The target is the antirestriction protein ArdC from Litorivivens, or possibly a single domain of it, and the binder is a 123-residue nanobody.

Target sequence: MIRHFVLLKWNQTLSEEQLTTFNAAYAALPEQVTSIRNIAHGPDKQFYPGNYDYVLMLDFDNKADLDDYVASPAHAELLEKVVGPFLEGWAIAQIEI

Starting nanobody: QVQLVESGGGLVQAGGSLRLSCAASGSIDKIVRMGWYRQAPGKERELVAAIISDGSTNYADSVKGRFTISRDNAKNTVYLQMNSLKPEDTAVYYCNFKVIIRENGLLFLGRYWGKGTPVTVSS

Backbone model:
Amino acid sequence: MIRHFVLLKWNQTLSEEQLTTFNAAYAALPEQVTSIRNIAHGPDKQFYPGNYDYVLMLDFDNKADLDDYVASPAHAELLEKVVGPFLEGWAIAQIEI
Amino acid sequence: QVQLVESGGGLVQAGGSLRLSCAASGSIDKIVRMGWYRQAPGKERELVAAIISDGSTNYADSVKGRFTISRDNAKNTVYLQMNSLKPEDTAVYYCNFKVIIRENGLLFLGRYWGKGTPVTVSS
């Protein structure tokens, strides 16, 4: 199983409405991409200095299923309209579990 | 693979105008955000203006009403019209693009900077 992590840093303070929109878009991903085995997402708890602002975790059976997500219309919409315009920085990583 | 080229900088008298251009070349699937930043000597790089895919704009307070960001999506080009220039506007101006790159059908975010174009406003 492949665990995919996404860490996001915002370029501005988000409104409550913007954050609600982002939370809803991520919550809808499993319905749009059926290969997603597990999901977790939400604002970072800000426990330590230097933390990112938002986290997404997705599990897939293998790399091919991860690639299908990365190529998907759902992913494209996230990048173009939902989170991309508001990003200062981002990081991604994958591990095998 | 993506290259940004700025133009239009130079020396100008206070109260004058300049128009900066920045064109992107290379493999771009979609442009998410185009922006202008500046860095004066001894200062941190700061946002001047940005325009996002829906056409919404954002300006630094110090330039509102004097500077206008615009774009030509067909040419992957962003512009900055700078009017009523002040000596405090003296800096190196950088364009920045946030883009979606398609590689073998896979979509990734990319962020690219231009090399910078110097602007000097003399009193």

The site includes a largely helical stretch of the target from D67 to P85 and the strand carrying E88 to W90. It combines hydrophobic side chains, such as V70, L79 and W90, with acidic ones, such as D67 and E80. Numbering is sequential along each chain and follows no antibody scheme. All structures and binding effects described here are computed predictions, and experiments might show otherwise.

## Round 1: L109A

The starting nanobody serves as the first lead, and its CDR3 residue L109 rests against target L79 and W90. The L109A variant is predicted to underperform it by a wide margin. No reliable bound structure emerges, probably because alanine is too small to fill this hydrophobic space.

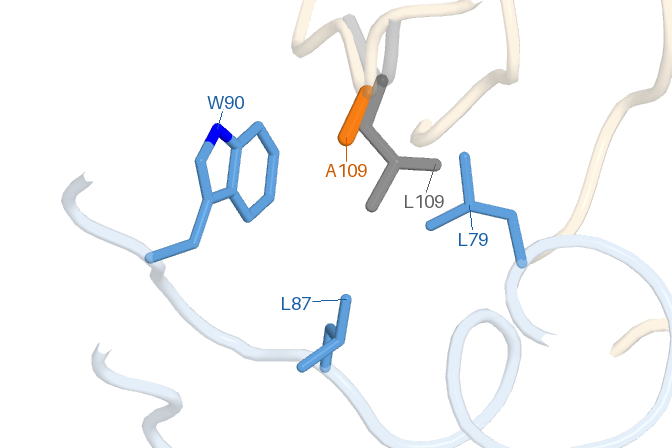
L109A, with the old side chain in gray, the new one in orange, and target L79, L87 and W90 in blue. These views use one predicted model apiece and draw its polar contacts as dashes; a bond that most other predictions lack is treated as absent in the text.

## Round 2: S53D+L106H

S53 in CDR2 grazes target E80, while L106 in CDR3 lies against target D67 and V70. After S53D+L106H, the predicted affinity is far lower. The complex cannot be modelled with confidence. Aspartate may repel target E80 and histidine may pack poorly, but the two effects are not separated.

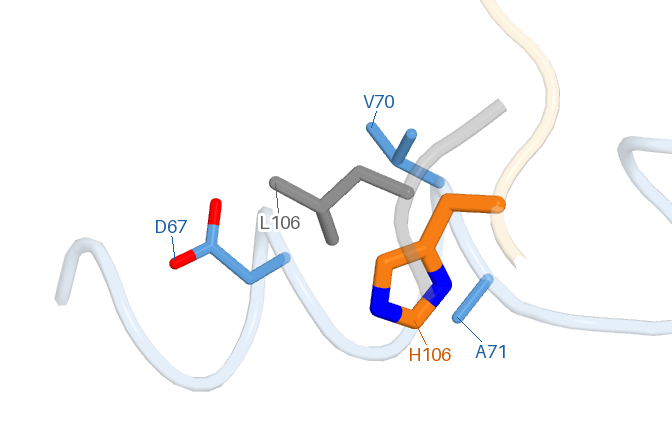
L106H beside target D67, V70 and A71.

## Round 3: L107S

L107 in CDR3 forms a backbone-to-backbone hydrogen bond with target V70 and leans on target A76. What L107S produces is weaker predicted binding. Serine keeps the bond but loses the A76 contact, which suggests that the side chain also contributes.

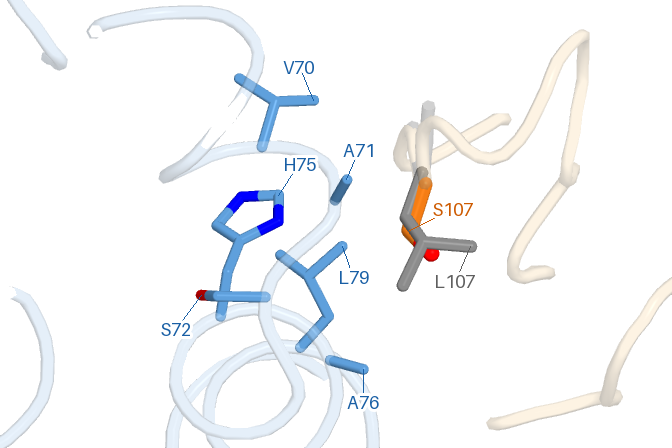
L107S near target V70, A71, H75 and A76.

## Round 4: I100L

I100 in CDR3 contacts target L79 and E80. With I100L, the binder is expected to bind about as tightly as before. Leucine retains only the L79 contact, and binder K30 loses its salt bridge to target E80. Similar size and hydrophobicity may explain the tolerance, but the mutation is not kept.

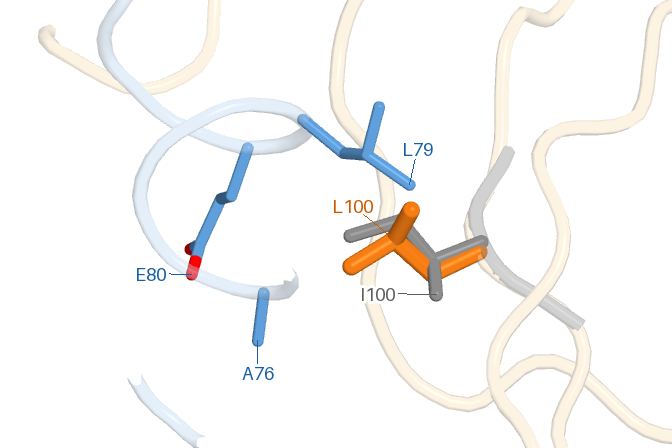
I100L next to target A76, L79 and E80.

## Round 5: G110L

G110 in CDR3 makes only marginal contact with target W90. The binder with G110L is a weaker predicted hit than the current lead. Leucine's contact is just as marginal, leaving the loss unexplained; the loop may need glycine's conformational freedom.

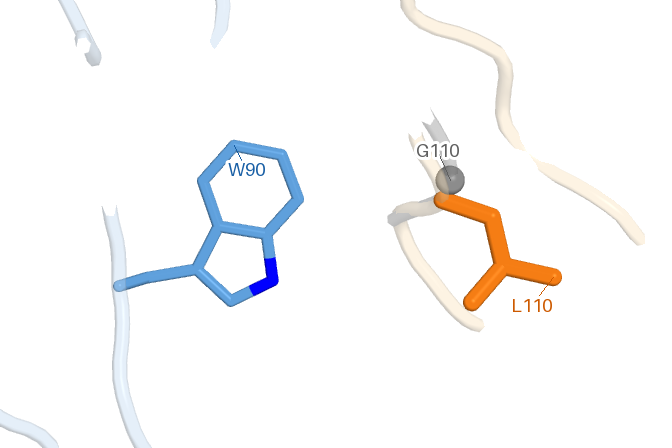
G110L alongside target W90.

## Round 6: V32T+I100L

V32 in CDR1 sits against target E80, G84 and P85, and I100 against target L79 and E80. The modelled interaction of the V32T+I100L variant loses much of its strength, and no dependable complex is obtained. Since I100L alone is neutral, V32T is the likely cause: threonine has roughly valine's shape but brings a hydroxyl into a closely packed spot.

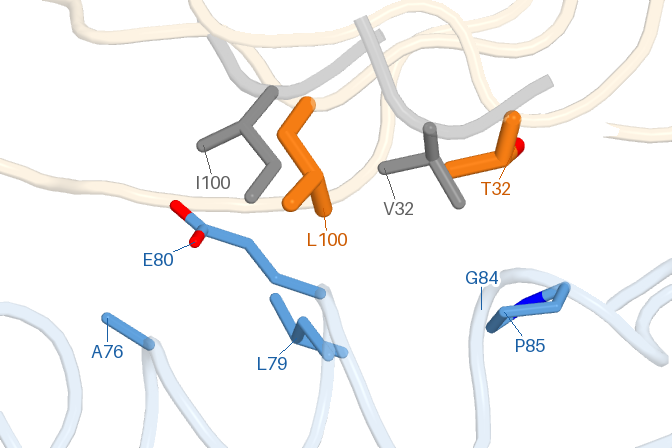
V32T and I100L with target L79, E80, G84 and P85.

## Round 7: K30R+L107N

K30 in CDR1 forms a salt bridge with target E80, while L107 bonds to the backbone of target V70 and touches A76. The K30R+L107N variant is predicted to outperform the current lead, and replaces it.

R30 bridges to both target E77 and E80, whereas N107 keeps only the backbone bond. Arginine's broad charged group plausibly suits the two acids, although neither mutation is tested alone.

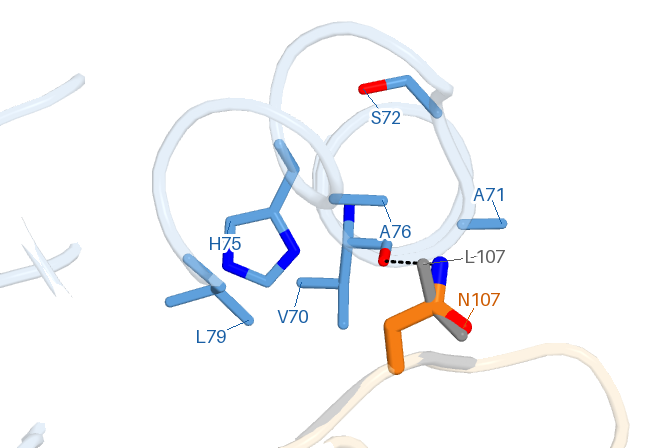
L107N facing target V70, A71, H75 and A76.

## Round 8: I100Y+G105Q

Within CDR3, I100 meets target L79 and E80, and G105 brushes target A71. After I100Y+G105Q, the computed affinity falls sharply. The binder can no longer be placed reliably. Tyrosine may be too bulky against the helix, or losing glycine may distort the loop.

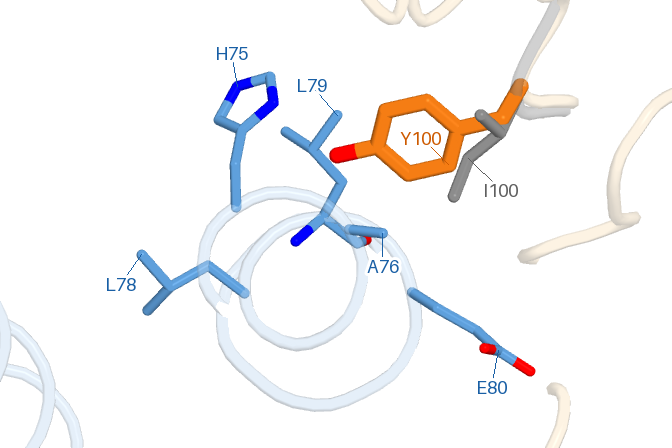
I100Y, laid onto the earlier design's pose, near target H75, A76, L79 and E80.

## Round 9: R33S+R111N

R33 in CDR1 hydrogen-bonds to the backbone of target P85. R111 in CDR3 does likewise with target E88 and also lies on W90. What R33S+R111N produces is tighter predicted binding, and both mutations join the current lead.

N111 preserves both contacts, while S33 only skims target P85. Framework residues Y37 and L47 now reach N11 in a target loop, Y37 with a hydrogen bond. The R30 bridge to target E77 disappears, as do bonds from binder S53 and K98 to the backbone of target E80 and G84, respectively. Shorter side chains may let the framework settle closer, outweighing these losses.

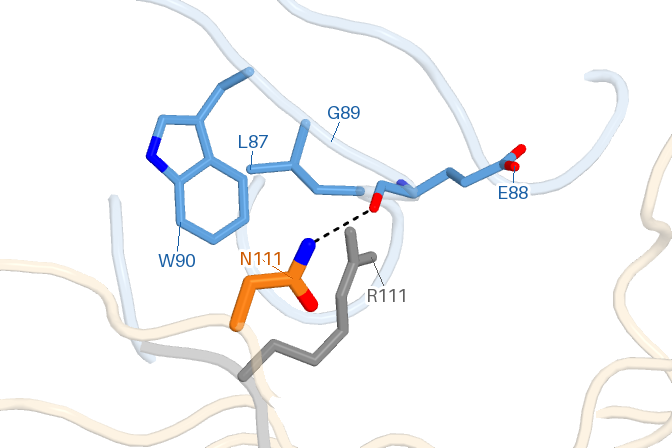
R111N beside target L87, E88, G89 and W90.

## Round 10: R30T+L109V

R30 pairs with target E80, and L109 covers target L79 and W90. With R30T+L109V, the binder is expected to bind far less tightly. Threonine cannot form the salt bridge, and valine, though it still touches both partners, may fill the space less well. Either change could be responsible.

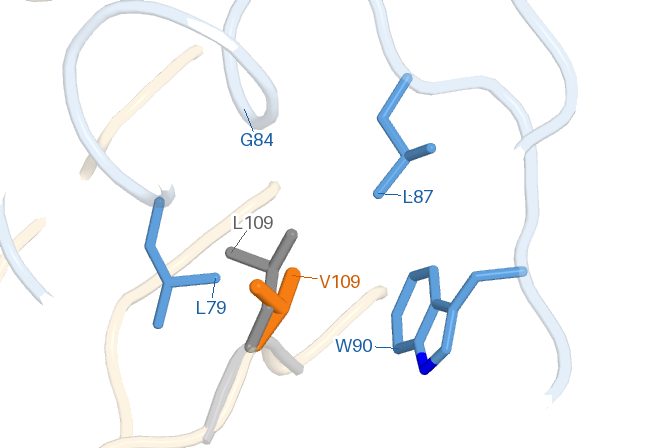
L109V among target L79, G84, L87 and W90.

## Round 11: L106I

In the current lead, L106 nestles against target D67, V70 and A71. The binder with L106I is a far weaker predicted hit. Isoleucine loses the A71 contact, binder N107 loses bonds to target V70 and A71, and binder V32 leaves target P85. Branching next to the backbone probably displaces the loop, even though the side chain's size is unchanged.

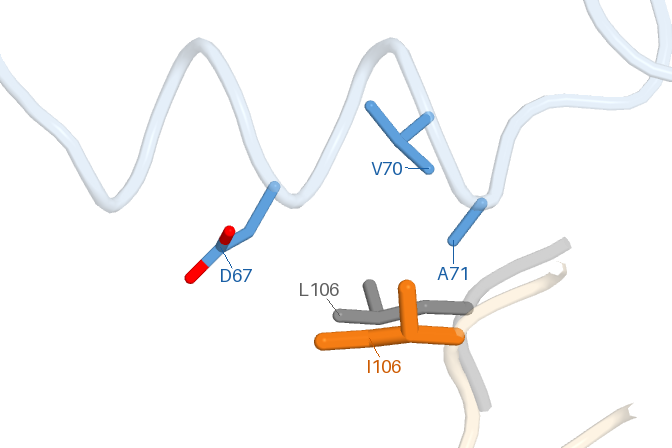
L106I with target D67, V70 and A71.

## Round 12: N107K

N107 now hydrogen-bonds to the backbone of target V70 and A71 and, through its own backbone, to target H75. The interaction made by the N107K variant is predicted to weaken greatly. Lysine makes none of these bonds and only grazes V70 and H75, suggesting that a long, charged side chain fits this part of the target poorly.

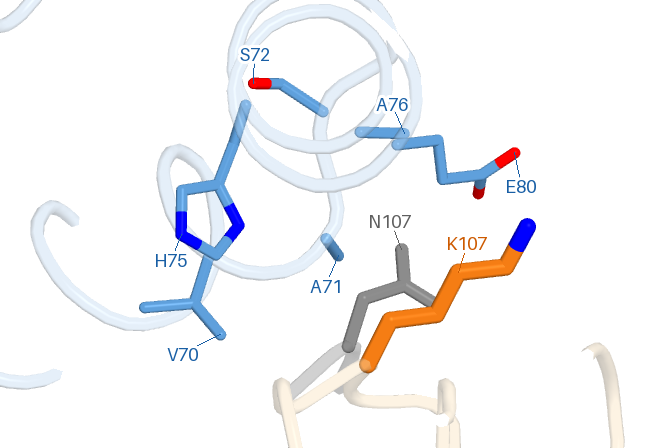
N107K near target V70, A71, H75 and E80.

## Round 13: R30K+S33R

These mutations restore two starting residues, replacing R30, which bridges to target E80, and S33, which skims target P85. The variant is predicted to underperform the current lead.

K30 touches target E80 without a salt bridge, R33 only brushes target N11 and P85, and the framework contacts with N11 vanish. Because binder N107 and N111 remain, R30, S33 or both appear to contribute in their own right.

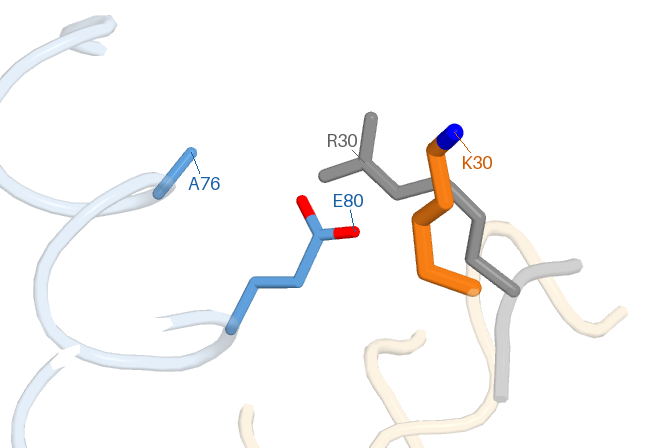
R30K beside target A76 and E80.

## Round 14: F108K

F108 in CDR3 rests on target V70. After F108K, the predicted affinity is much lower. Lysine leaves V70 and scarcely reaches target L79, while binder N111 loses its bond to target E88. A flexible, charged side chain is presumably a poor substitute for an aromatic ring on this nonpolar surface.

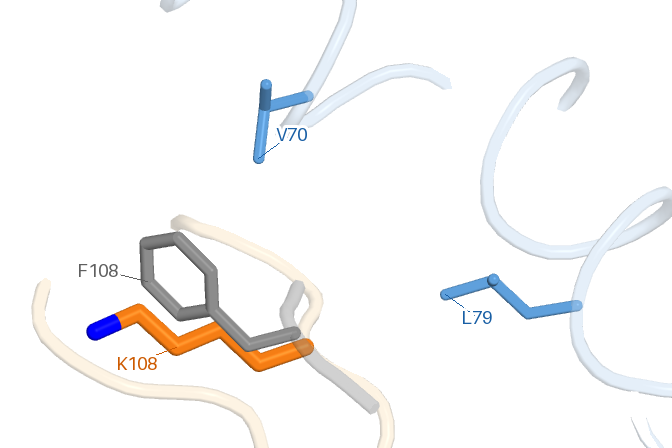
F108K with target V70 and L79.

## Round 15: K98Y+N107V

K98 in CDR3 touches target L87 and bonds to its backbone, while N107 bonds to target V70, A71 and H75. What K98Y+N107V produces is far weaker computed binding.

Y98 adds contacts with target E88 and W90. V107 keeps the V70 bond and touches target A76, but gives up the other bonds. Binder Y37 and N111 also lose their bonds to target N11 and E88, respectively. The added packing seemingly cannot repay these losses, though neither mutation can be blamed individually.

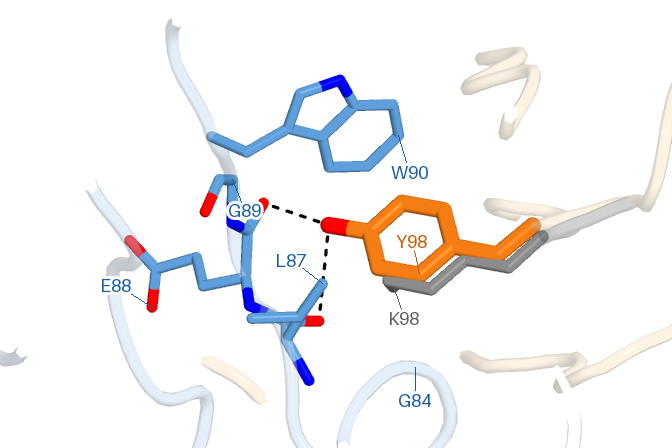
K98Y next to target G84, L87, E88 and W90.

## Round 16: N111Y

N111 bonds to the backbone of target E88 and lies against W90. With N111Y, the binder is expected to bind less tightly. Tyrosine keeps the packing but not the bond, and binder K98 no longer rests on target L87. Arginine and asparagine can both make that bond, so it probably matters more than bulk.

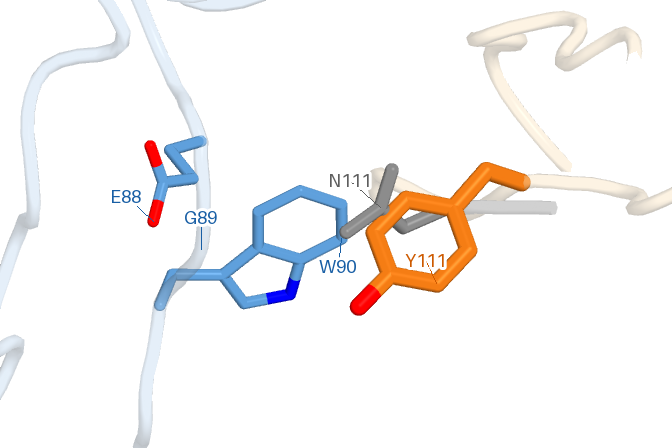
N111Y alongside target E88, G89 and W90.

## Round 17: I100L

In the current lead, I100 contacts only target L79. The binder with I100L is a stronger predicted hit, and the mutation is kept. Leucine reaches both target L79 and E80, while binder N107 gains a further bond to target V70 and contact with A76. The same mutation is neutral in round 4, so its benefit appears to depend on the intervening changes.

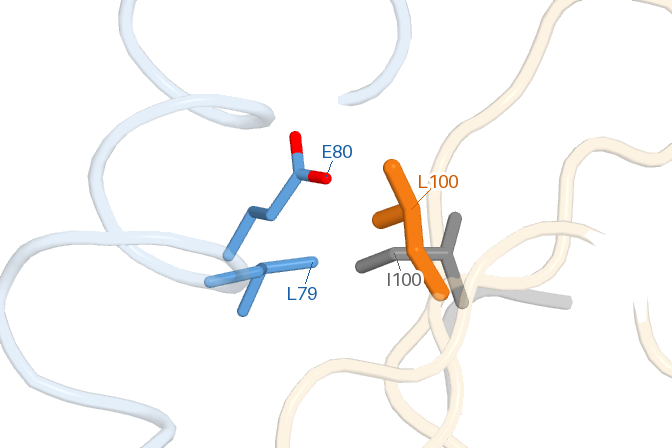
I100L against target L79 and E80.

## The resulting design

The best design carries K30R+R33S+I100L+L107N+R111N. It is predicted to bind far better than the starting nanobody, and its interface is modelled with confidence.

Final sequence: QVQLVESGGGLVQAGGSLRLSCAASGSIDRIVSMGWYRQAPGKERELVAAIISDGSTNYADSVKGRFTISRDNAKNTVYLQMNSLKPEDTAVYYCNFKVLIRENGLNFLGNYWGKGTPVTVSS

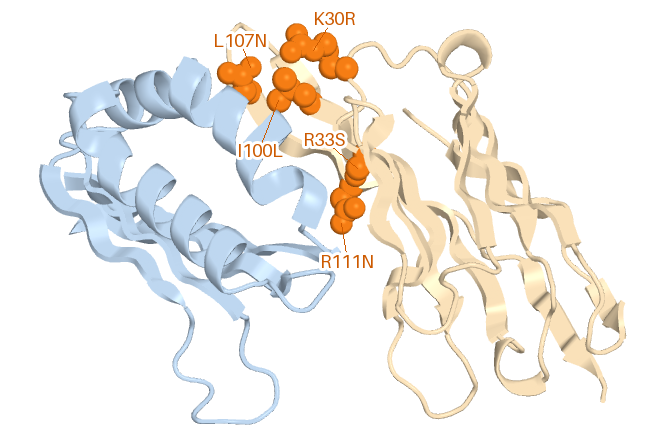
The whole final complex, with the target in pale blue, the binder in pale orange, and side chains that differ from the start as orange spheres.

## What the target asks of a binder

The predictions favor a CDR3 that lays well-fitted hydrophobic side chains over target V70, L79 and W90: leucine at binder positions 100, 106 and 109, and phenylalanine at 108. Binder V32 and I52 extend this packing to target P85.

Around that core, they favor arginine at binder position 30 to pair with target E80, and lysine at 98 and asparagine at 107 and 111 to bond with the target's backbone. A small residue at 33 accompanies framework contact with target N11, and glycine is preferred to leucine at 110. Several of these preferences rest on paired mutations and remain tentative.

The predictions argue against shrinking binder L109, placing isoleucine at 106, lysine at 107 or 108, or tyrosine at 111, and probably against a polar group at 32. Shape appears to matter as much as hydrophobicity, since even an exchange between leucine and isoleucine can help, harm or do nothing, depending on the position and the rest of the binder.